Shaping a nanobody against a bacterial heme-binding protein

The target is a bacterial heme-binding protein, or possibly one domain of it: MITVVDDGGQLIYLERSDGAASGMVDASIKKAKSAALYGFSTKALEQQIVQGHPGFQNLPDILPIEGGVPVVINGQLAGAVGVAGGASVDDGAFAEKIAAALKTGN

The starting binder is a nanobody: QVQLQESGGGLVQPGGSLRLSCAASGSDISNNPAGWYRQVPGKERELVATINSAGRTNFADSARGRFTISRGNAKNTVYLQMNNLKPEDTAVYYCWSFSEEDPDEFTWGQGTQVTVSS

Predicted complex (target, then binder):
């Protein structure tokens, strides 16, 4: 599951893998929205919670599971990518690759 | 390296207001996500407010409607305006920023004490 959202968290693109569970669709959307609204990756958010800052869970529209990555171009938030369906670390790596490709203007 | 220094804490009576400042040095944080976190000794800890690089703000339910977060113009500073303060707001308030040069790196200030007491 791949979701791309704009800088306000509004859906731009969604790609569903064949056989993807509907919960993975929701997860990829929430990861993308979280990264767009707060401006940092859901991995960074997850790490803060694990490192003793559970208060990050108090914010709206949070999904603190690796796989959401902001797309920042020239210091400006342009949107975000969310990936779900694999292990969190694999989802995060794939989201990073997609975000990097989006920065180059494709 | 960015360094963050909080100021503006102090003793205030219930219903009062305080404005916290988070001054950054060593790096420009004007395009970095930033926010405020508070820690009550021996009790609850919570993230209070965030501001992203586009200026979008978000608040925990406990702060919504009473607190605002903003950036100083060319001062490299983030502010937390706290109104209608309650004893439950008593805490050490920390500012933080997220550095895009190291996307997994949060920087934290040393904290400023806010005490709301009659």
């Amino acid at each position: 599951m791949i979701t791309v959202v704009d800088d306000g968290g509004q859906l731009i693109y969604l790609e569903r893998s064949d056989g993807a569970a509907s919960g993975m669709v929701d997860a990829s959307i929430k990861k993308a929205k979280s990264a767009a609204l707060y401006g940092f990756s859901t991995k960074a958010l997850e790490q803060q919670i694990v490192q003793g800052h559970p208060g990050f869970q108090n914010l709206p529209d949070i999904l603190p599971i690796e796989g959401g990555v902001p797309v920042v171009i020239n210091g400006q938030l342009a949107g975000a990518v969310g990936v779900a369906g694999g292990a969190s670390v694999d989802d995060g790596a794939f989201a990073e690759k997609i975000a990097a490709a989006l920065k180059t203007g494709n | 390296q960015v360094q963050l220094q909080e100021s503006g804490g102090g003793l205030v009576q219930p219903g009062g207001s305080l404005r916290l400042s988070c001054a950054a040095s060593g790096s420009d944080i004007s395009n970095n996500p930033a926010g405020w976190y508070r820690q009550v000794p021996g009790k609850e800890r919570e993230l209070v407010a965030t501001i992203n690089s586009a200026g979008r703000t978000n608040f925990a339910d406990s702060a919504r409607g009473r607190f605002t977060i903003s950036r100083g113009n060319a001062k490299n500073t983030v502010y937390l305006q706290m109104n209608n303060l309650k004893p439950e707001d008593t805490a050490v308030y920390y500012c933080w920023s997220f550095s895009e040069e190291d996307p997994d790196e949060f920087t934290w200030g040393q904290g400023t004490q806010v005490t709301v007491s009659s």

Numbering runs sequentially along each chain, without an antibody numbering scheme. Every structure and every effect on binding here is computed, not measured.

The site combines short helices and loops, with the target's Y38, F40, F56 and L59 offering a largely hydrophobic surface. The nanobody lays its framework residues Y37, L47 and W108 against the target's H53 to L59 stretch. CDR2 meets the target's L37 and Y38, while CDR3 covers F40, A44 and F56. Each variant is made from the best design so far, the template, and compared with it. Mutations are always in the binder.

We begin with N52R, F98L, P103Y and F106V together. The binder's N52 hydrogen-bonds to the backbone of the target's A36 and L37. Its F98 and F106 both rest on the target's F40 and A44, and P103 has no lasting contact. This variant is expected to be a weaker binder, and it has no reliable bound structure. Losing two aromatic rings and a small polar anchor could all contribute.

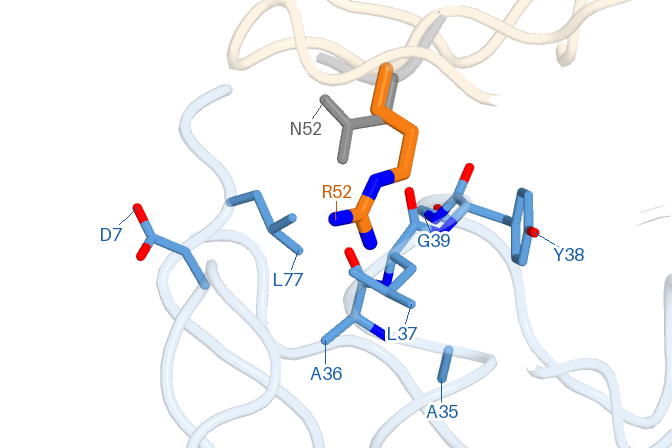
N52R near the target's A36, L37 and Y38, overlaid on the template's pose, with the old side chain gray, the new one orange and the target blue, as in all close-ups. Throughout, dashed lines are the polar contacts of just the one model drawn; only those that persist from model to model count as bonds in the text.

Variant 2 is N31D, at a CDR1 residue that only grazes the target's G75. The mutation is predicted to be harmless but no help. Aspartate grazes the same glycine, so the added charge seems to matter little at this edge.

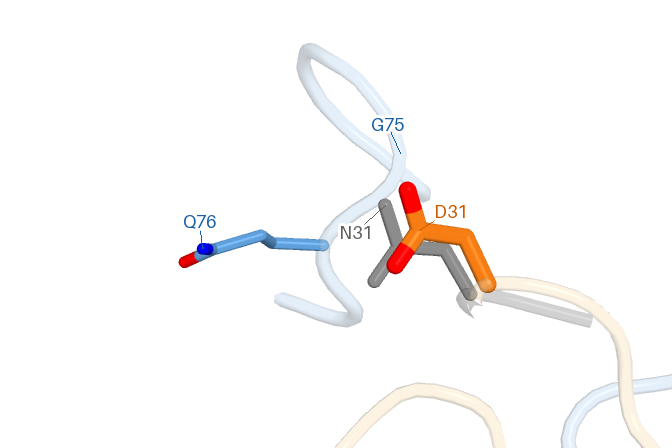
N31D beside the target's G75 and Q76.

Next comes S53K in CDR2, where serine brushes the target's G75 and L77. It is predicted to diminish binding, and the nanobody's placement becomes uncertain. A long, charged side chain may be hard to accommodate there.

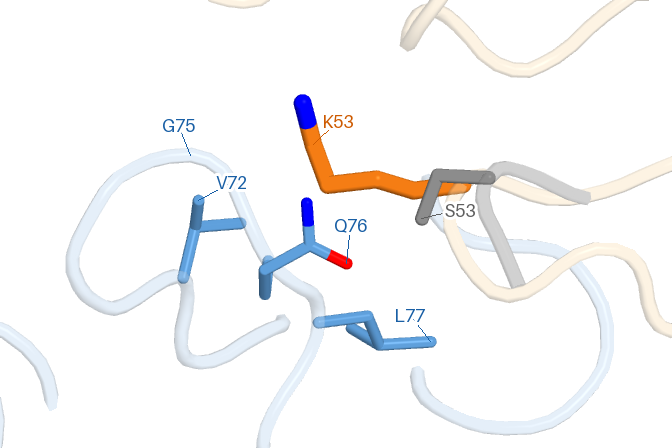
S53K with the target's V72, G75 and L77.

Variant 4, P33K, replaces a CDR1 proline lying against the target's G39 and F40. The modelled interface deteriorates sharply, leaving no trustworthy pose. Proline is compact and stiffens its loop, and lysine probably reproduces neither the fit nor the restraint.

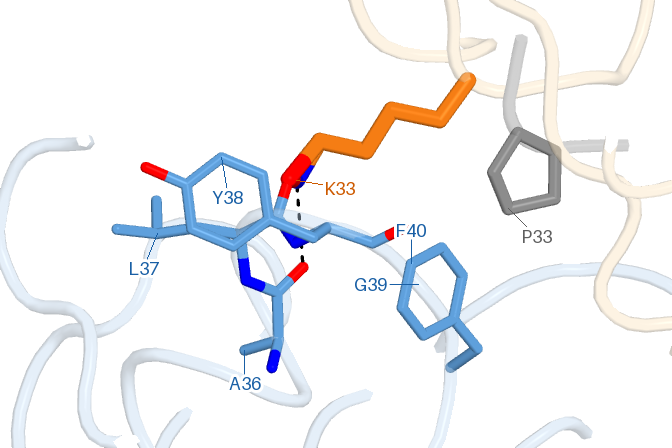
P33K facing the target's G39 and F40.

Variant 5 combines P33I, F59Y, F98M and F106Y. The binder's F59 lightly touches the target's L59 and P60, while the other three positions all meet F40. The set is expected to reduce affinity, and no convincing complex forms. The replacements remain largely hydrophobic, which suggests that shape matters too, although no single mutation can be blamed.

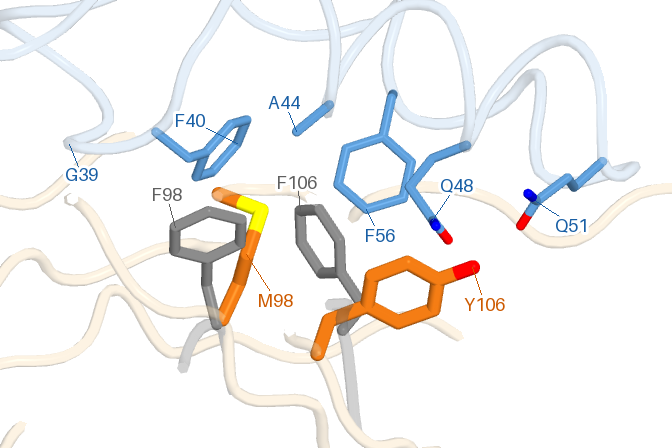
F106Y and F98M, overlaid on the template's pose, near the target's F40, A44 and Q48.

With S53F we return to the serine beside the target's G75 and L77. This mutation is predicted to be harmful, and the binding geometry is unresolved. Lysine and phenylalanine have little in common beyond bulk, so limited room is the simplest inference.

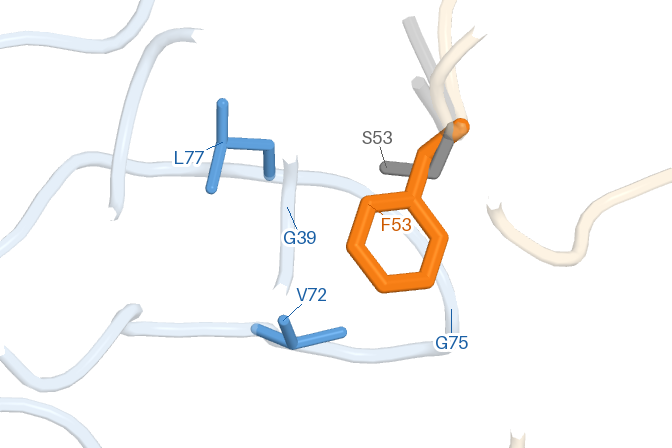
S53F with the target's V72, G75 and L77.

Variant 7 carries P33E, N58R, F98L and P103F. The binder's P33 and F98 touch the target's F40, its N58 leans on Y38, and P103 is free of the target. A weaker binder is expected, again without a dependable pose. Losing the proline at 33 may be enough, as it was with lysine, but the other mutations could contribute.

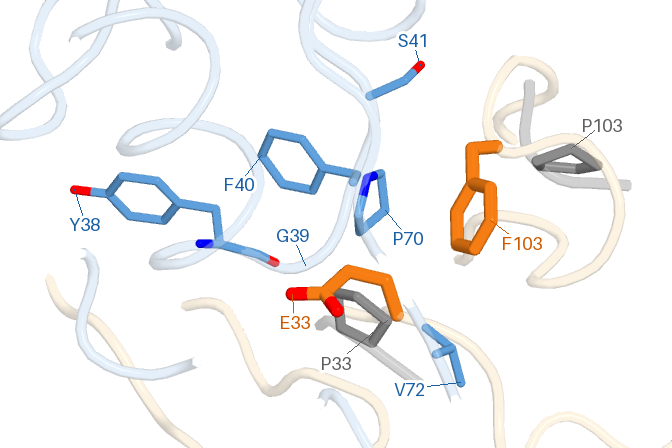
P33E and P103F with the target's G39, F40, P70 and V72.

Variant 8 is W96V, at a CDR3 tryptophan spanning the target's F40 and F56. The modelled interface deteriorates and the nanobody finds no settled position. Valine is probably too short to bridge those rings.

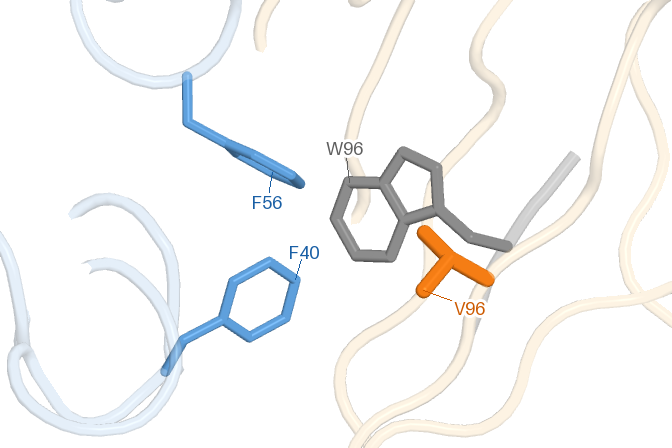
W96V with the target's F40 and F56.

Variant 9 brings N31R, A34G, N58Y and E100Y. The binder's N31 skims the target's G75 and its N58 touches Y38, while A34 and E100 make no consistent contact. Predicted binding is essentially unchanged, so the template stays.

Yet the contacts do change. R31 hydrogen-bonds to the backbone of the target's N74, and Y58 reaches P60 as well as Y38. Y100 bonds to the target's G39 backbone and lies against P70 and V72. Meanwhile the binder's P33 loses touch with F40. Gains may be offset by costs, perhaps a looser CDR1 from the glycine, so added contacts alone do not guarantee progress.

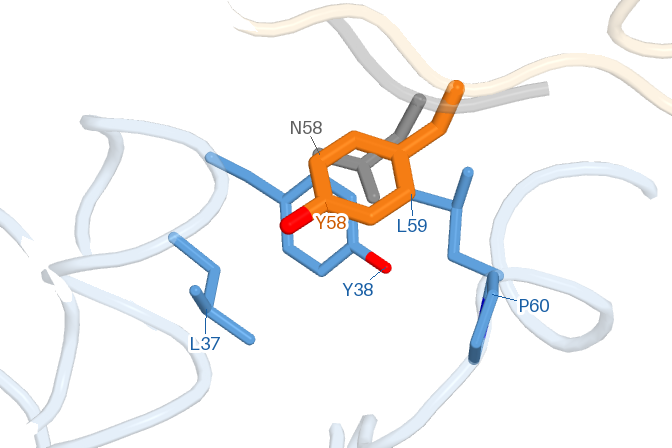
N58Y near the target's Y38, L59 and P60.

Variant 10, N52E, changes the asparagine bonded to the backbone of the target's A36 and L37. It is predicted to diminish binding, with no clear bound arrangement. Glutamate is longer and its side chain cannot donate a hydrogen bond, so it probably suits this backbone poorly.

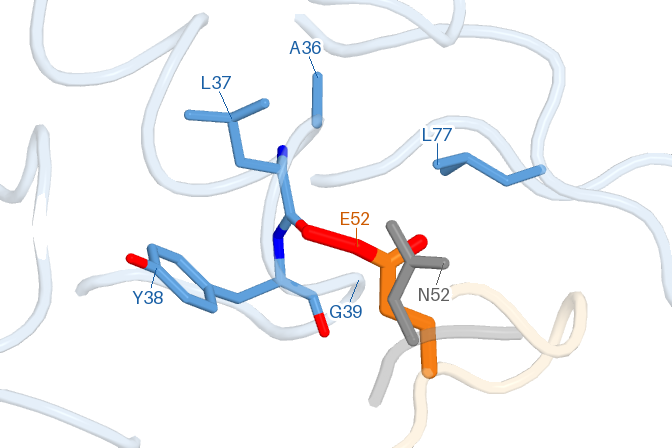
N52E beside the target's A36, L37 and Y38.

Now consider F106L. This CDR3 phenylalanine nestles among the target's F40, A44, Q48 and F56. The mutation is expected to reduce affinity, and the pose becomes unreliable. Leucine is hydrophobic too, but it likely cannot fill the space as a flat ring does.

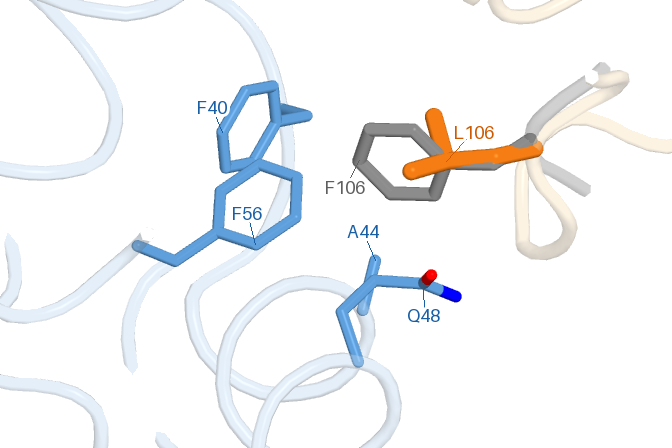
F106L among the target's F40, A44, Q48 and F56.

F106S puts a small polar residue in place of the same ring. It is predicted to be harmful, also with no credible complex. Together, leucine and serine suggest that this pocket favors the size and shape of phenylalanine.

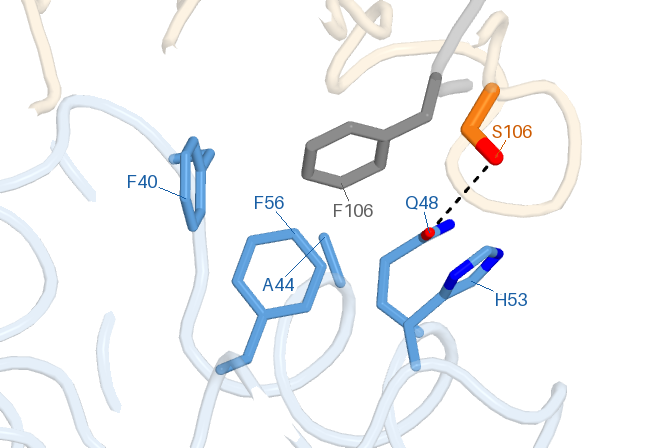
F106S with the target's F40, A44, Q48 and F56.

Variant 13 is D104E, at a CDR3 position with no stable target contact in this template. The modelled interface holds about level. Glutamate keeps the charge and finds no partner either, so the aspartate stays.

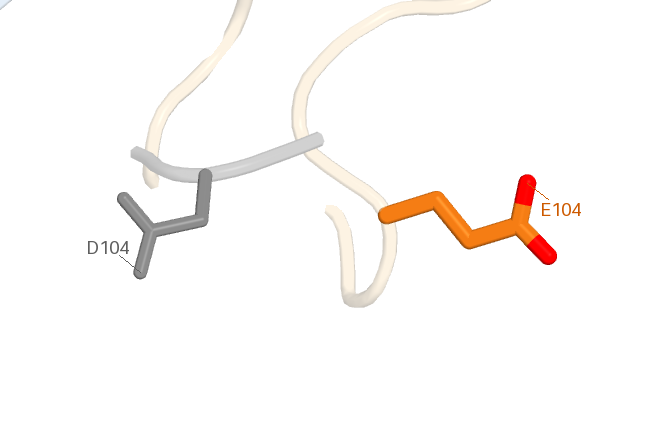
D104E, with the old binder overlaid on the new pose and no target residue close enough to draw.

Variant 14 makes N58Y alone, replacing the CDR2 asparagine that touches the target's Y38. It is expected to be a stronger binder and becomes the template. The tyrosine lies against the target's L59 and P60 and hydrogen-bonds to the backbone of the target's own N58. Its ring plausibly covers this nonpolar patch better than a small amide can, a benefit perhaps masked by the other mutations in variant 9. Elsewhere, the binder's W108 bonds to the target's Q48, and its D104 now sits near the target's similarly charged E96.

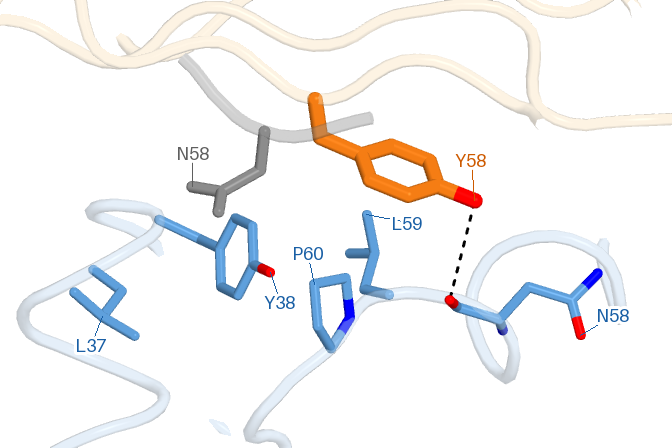
N58Y with the target's Y38, N58, L59 and P60.

On this template, variant 15 introduces N31Q, R56L, F98V and F106G. The binder's N31 rests on the target's G75 and its R56 on L37, while both phenylalanines cover F40 and A44. The set is predicted to diminish binding greatly, and no definite pose survives. Stripping both rings from F40 is a likely cause, though it is not isolated.

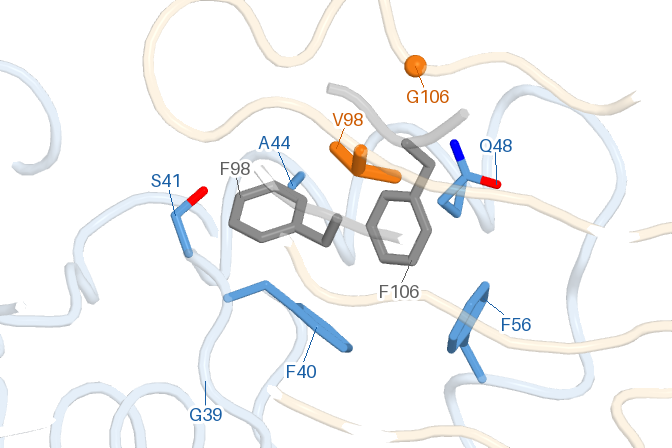
F98V and F106G with the target's F40, A44, Q48 and F56.

Variant 16, T50S, removes a methyl group from a CDR2 residue in marginal contact with the target's Y38 and L59. It is expected to reduce affinity severely, and the bound position is left in doubt. Such light contacts do not explain so large an effect. The branched threonine may help hold the binder's local structure.

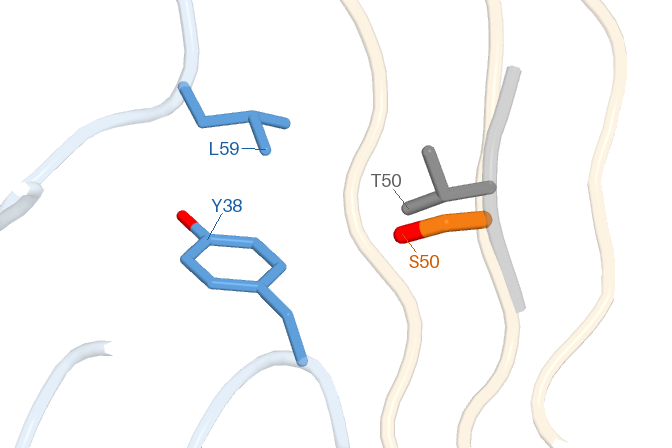
T50S near the target's Y38 and L59.

Variant 17 joins N31R, A54L, F98Y and P103T. The binder's N31 touches the target's G75 and its F98 touches F40 and A44, while A54 and P103 have no regular partner. The modelled interface improves, and all four mutations pass into the template.

R31 hydrogen-bonds to the backbone of the target's N74, L54 reaches the target's D7, and T103 stays clear. Y98 keeps the ring contacts, extends to G39 and bonds to the backbone of the target's S41, although Y58 loses its backbone bond. Keeping a ring at 98 while adding a hydroxyl is an attractive explanation, but the credit belongs to the group.

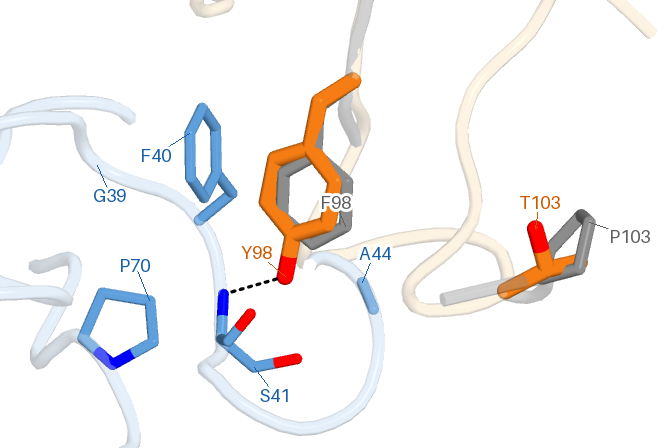
F98Y and P103T with the target's G39, F40, S41, A44 and P70.

Variant 18 is D104Q. In the current template, this aspartate hydrogen-bonds to the target's S41 and lies close to the acidic E96. The mutation is predicted to boost binding and is carried forward. Glutamine only brushes the target's A44 and E96, while the binder's E101 now meets V72 and bonds to the G75 backbone. Relief of charge repulsion probably outweighs the lost hydrogen bond, which is consistent with the still acidic D104E bringing no gain.

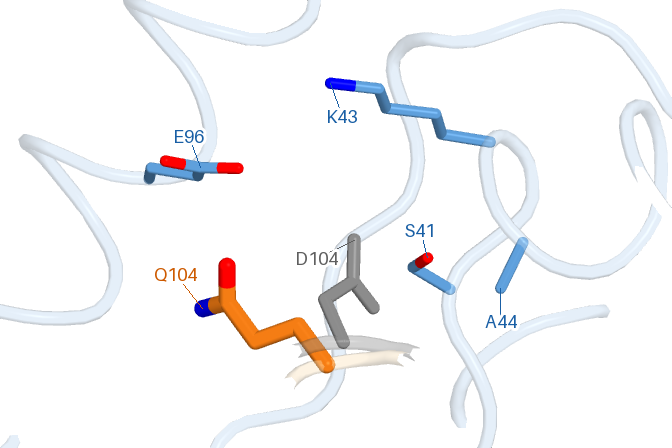
D104Q with the target's S41, A44 and E96.

Variant 19, N52W, replaces the asparagine that now bonds to the target's L37 backbone and touches Y38. A much weaker binder is expected, so the template stands. Tryptophan still touches Y38, but the backbone bond disappears. The binder's L54 also leaves D7 and its W96 leaves F40, despite new contacts from its Y37 and E101. The larger side chain seems to shift the nanobody, in keeping with a tight site that also disfavors glutamate.

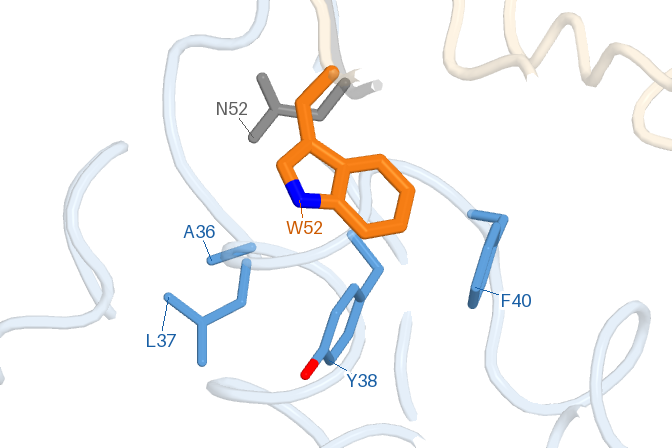
N52W with the target's A36, L37 and Y38.

The best design overall is variant 18, carrying N31R, A54L, N58Y, F98Y, P103T and D104Q: QVQLQESGGGLVQPGGSLRLSCAASGSDISRNPAGWYRQVPGKERELVATINSLGRTYFADSARGRFTISRGNAKNTVYLQMNNLKPEDTAVYYCWSYSEEDTQEFTWGQGTQVTVSS

It is expected to be a far stronger binder than the starting nanobody, though confidence in its modelled interface is only moderate.

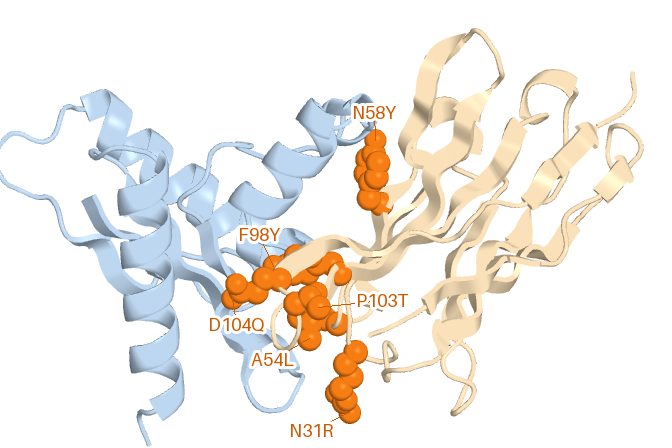
The final complex, with the target pale blue, the binder pale orange and the side chains changed from the start as orange spheres.

So what does this target want? The predictions favor aromatic cover over its F40, A44 and F56, supplied by the binder's W96, F106 and a ring at 98, which is tyrosine in the best design. The framework's Y37, R45, L47 and W108 hold the target's G52 to L59 stretch, though they are never varied. In CDR2, the predictions favor tyrosine at 58 against the target's L59 and P60, asparagine at 52 for the L37 backbone, threonine at 50 and a small residue at 53. They also favor proline at 33 and a neutral side chain at 104, near the target's E96. R31, L54 and T103 are supported only as part of a group. The things to avoid, by these predictions, are shrinking the central rings, adding bulk at 52 or 53, replacing P33 or T50, and leaving a negative charge beside the target's E96.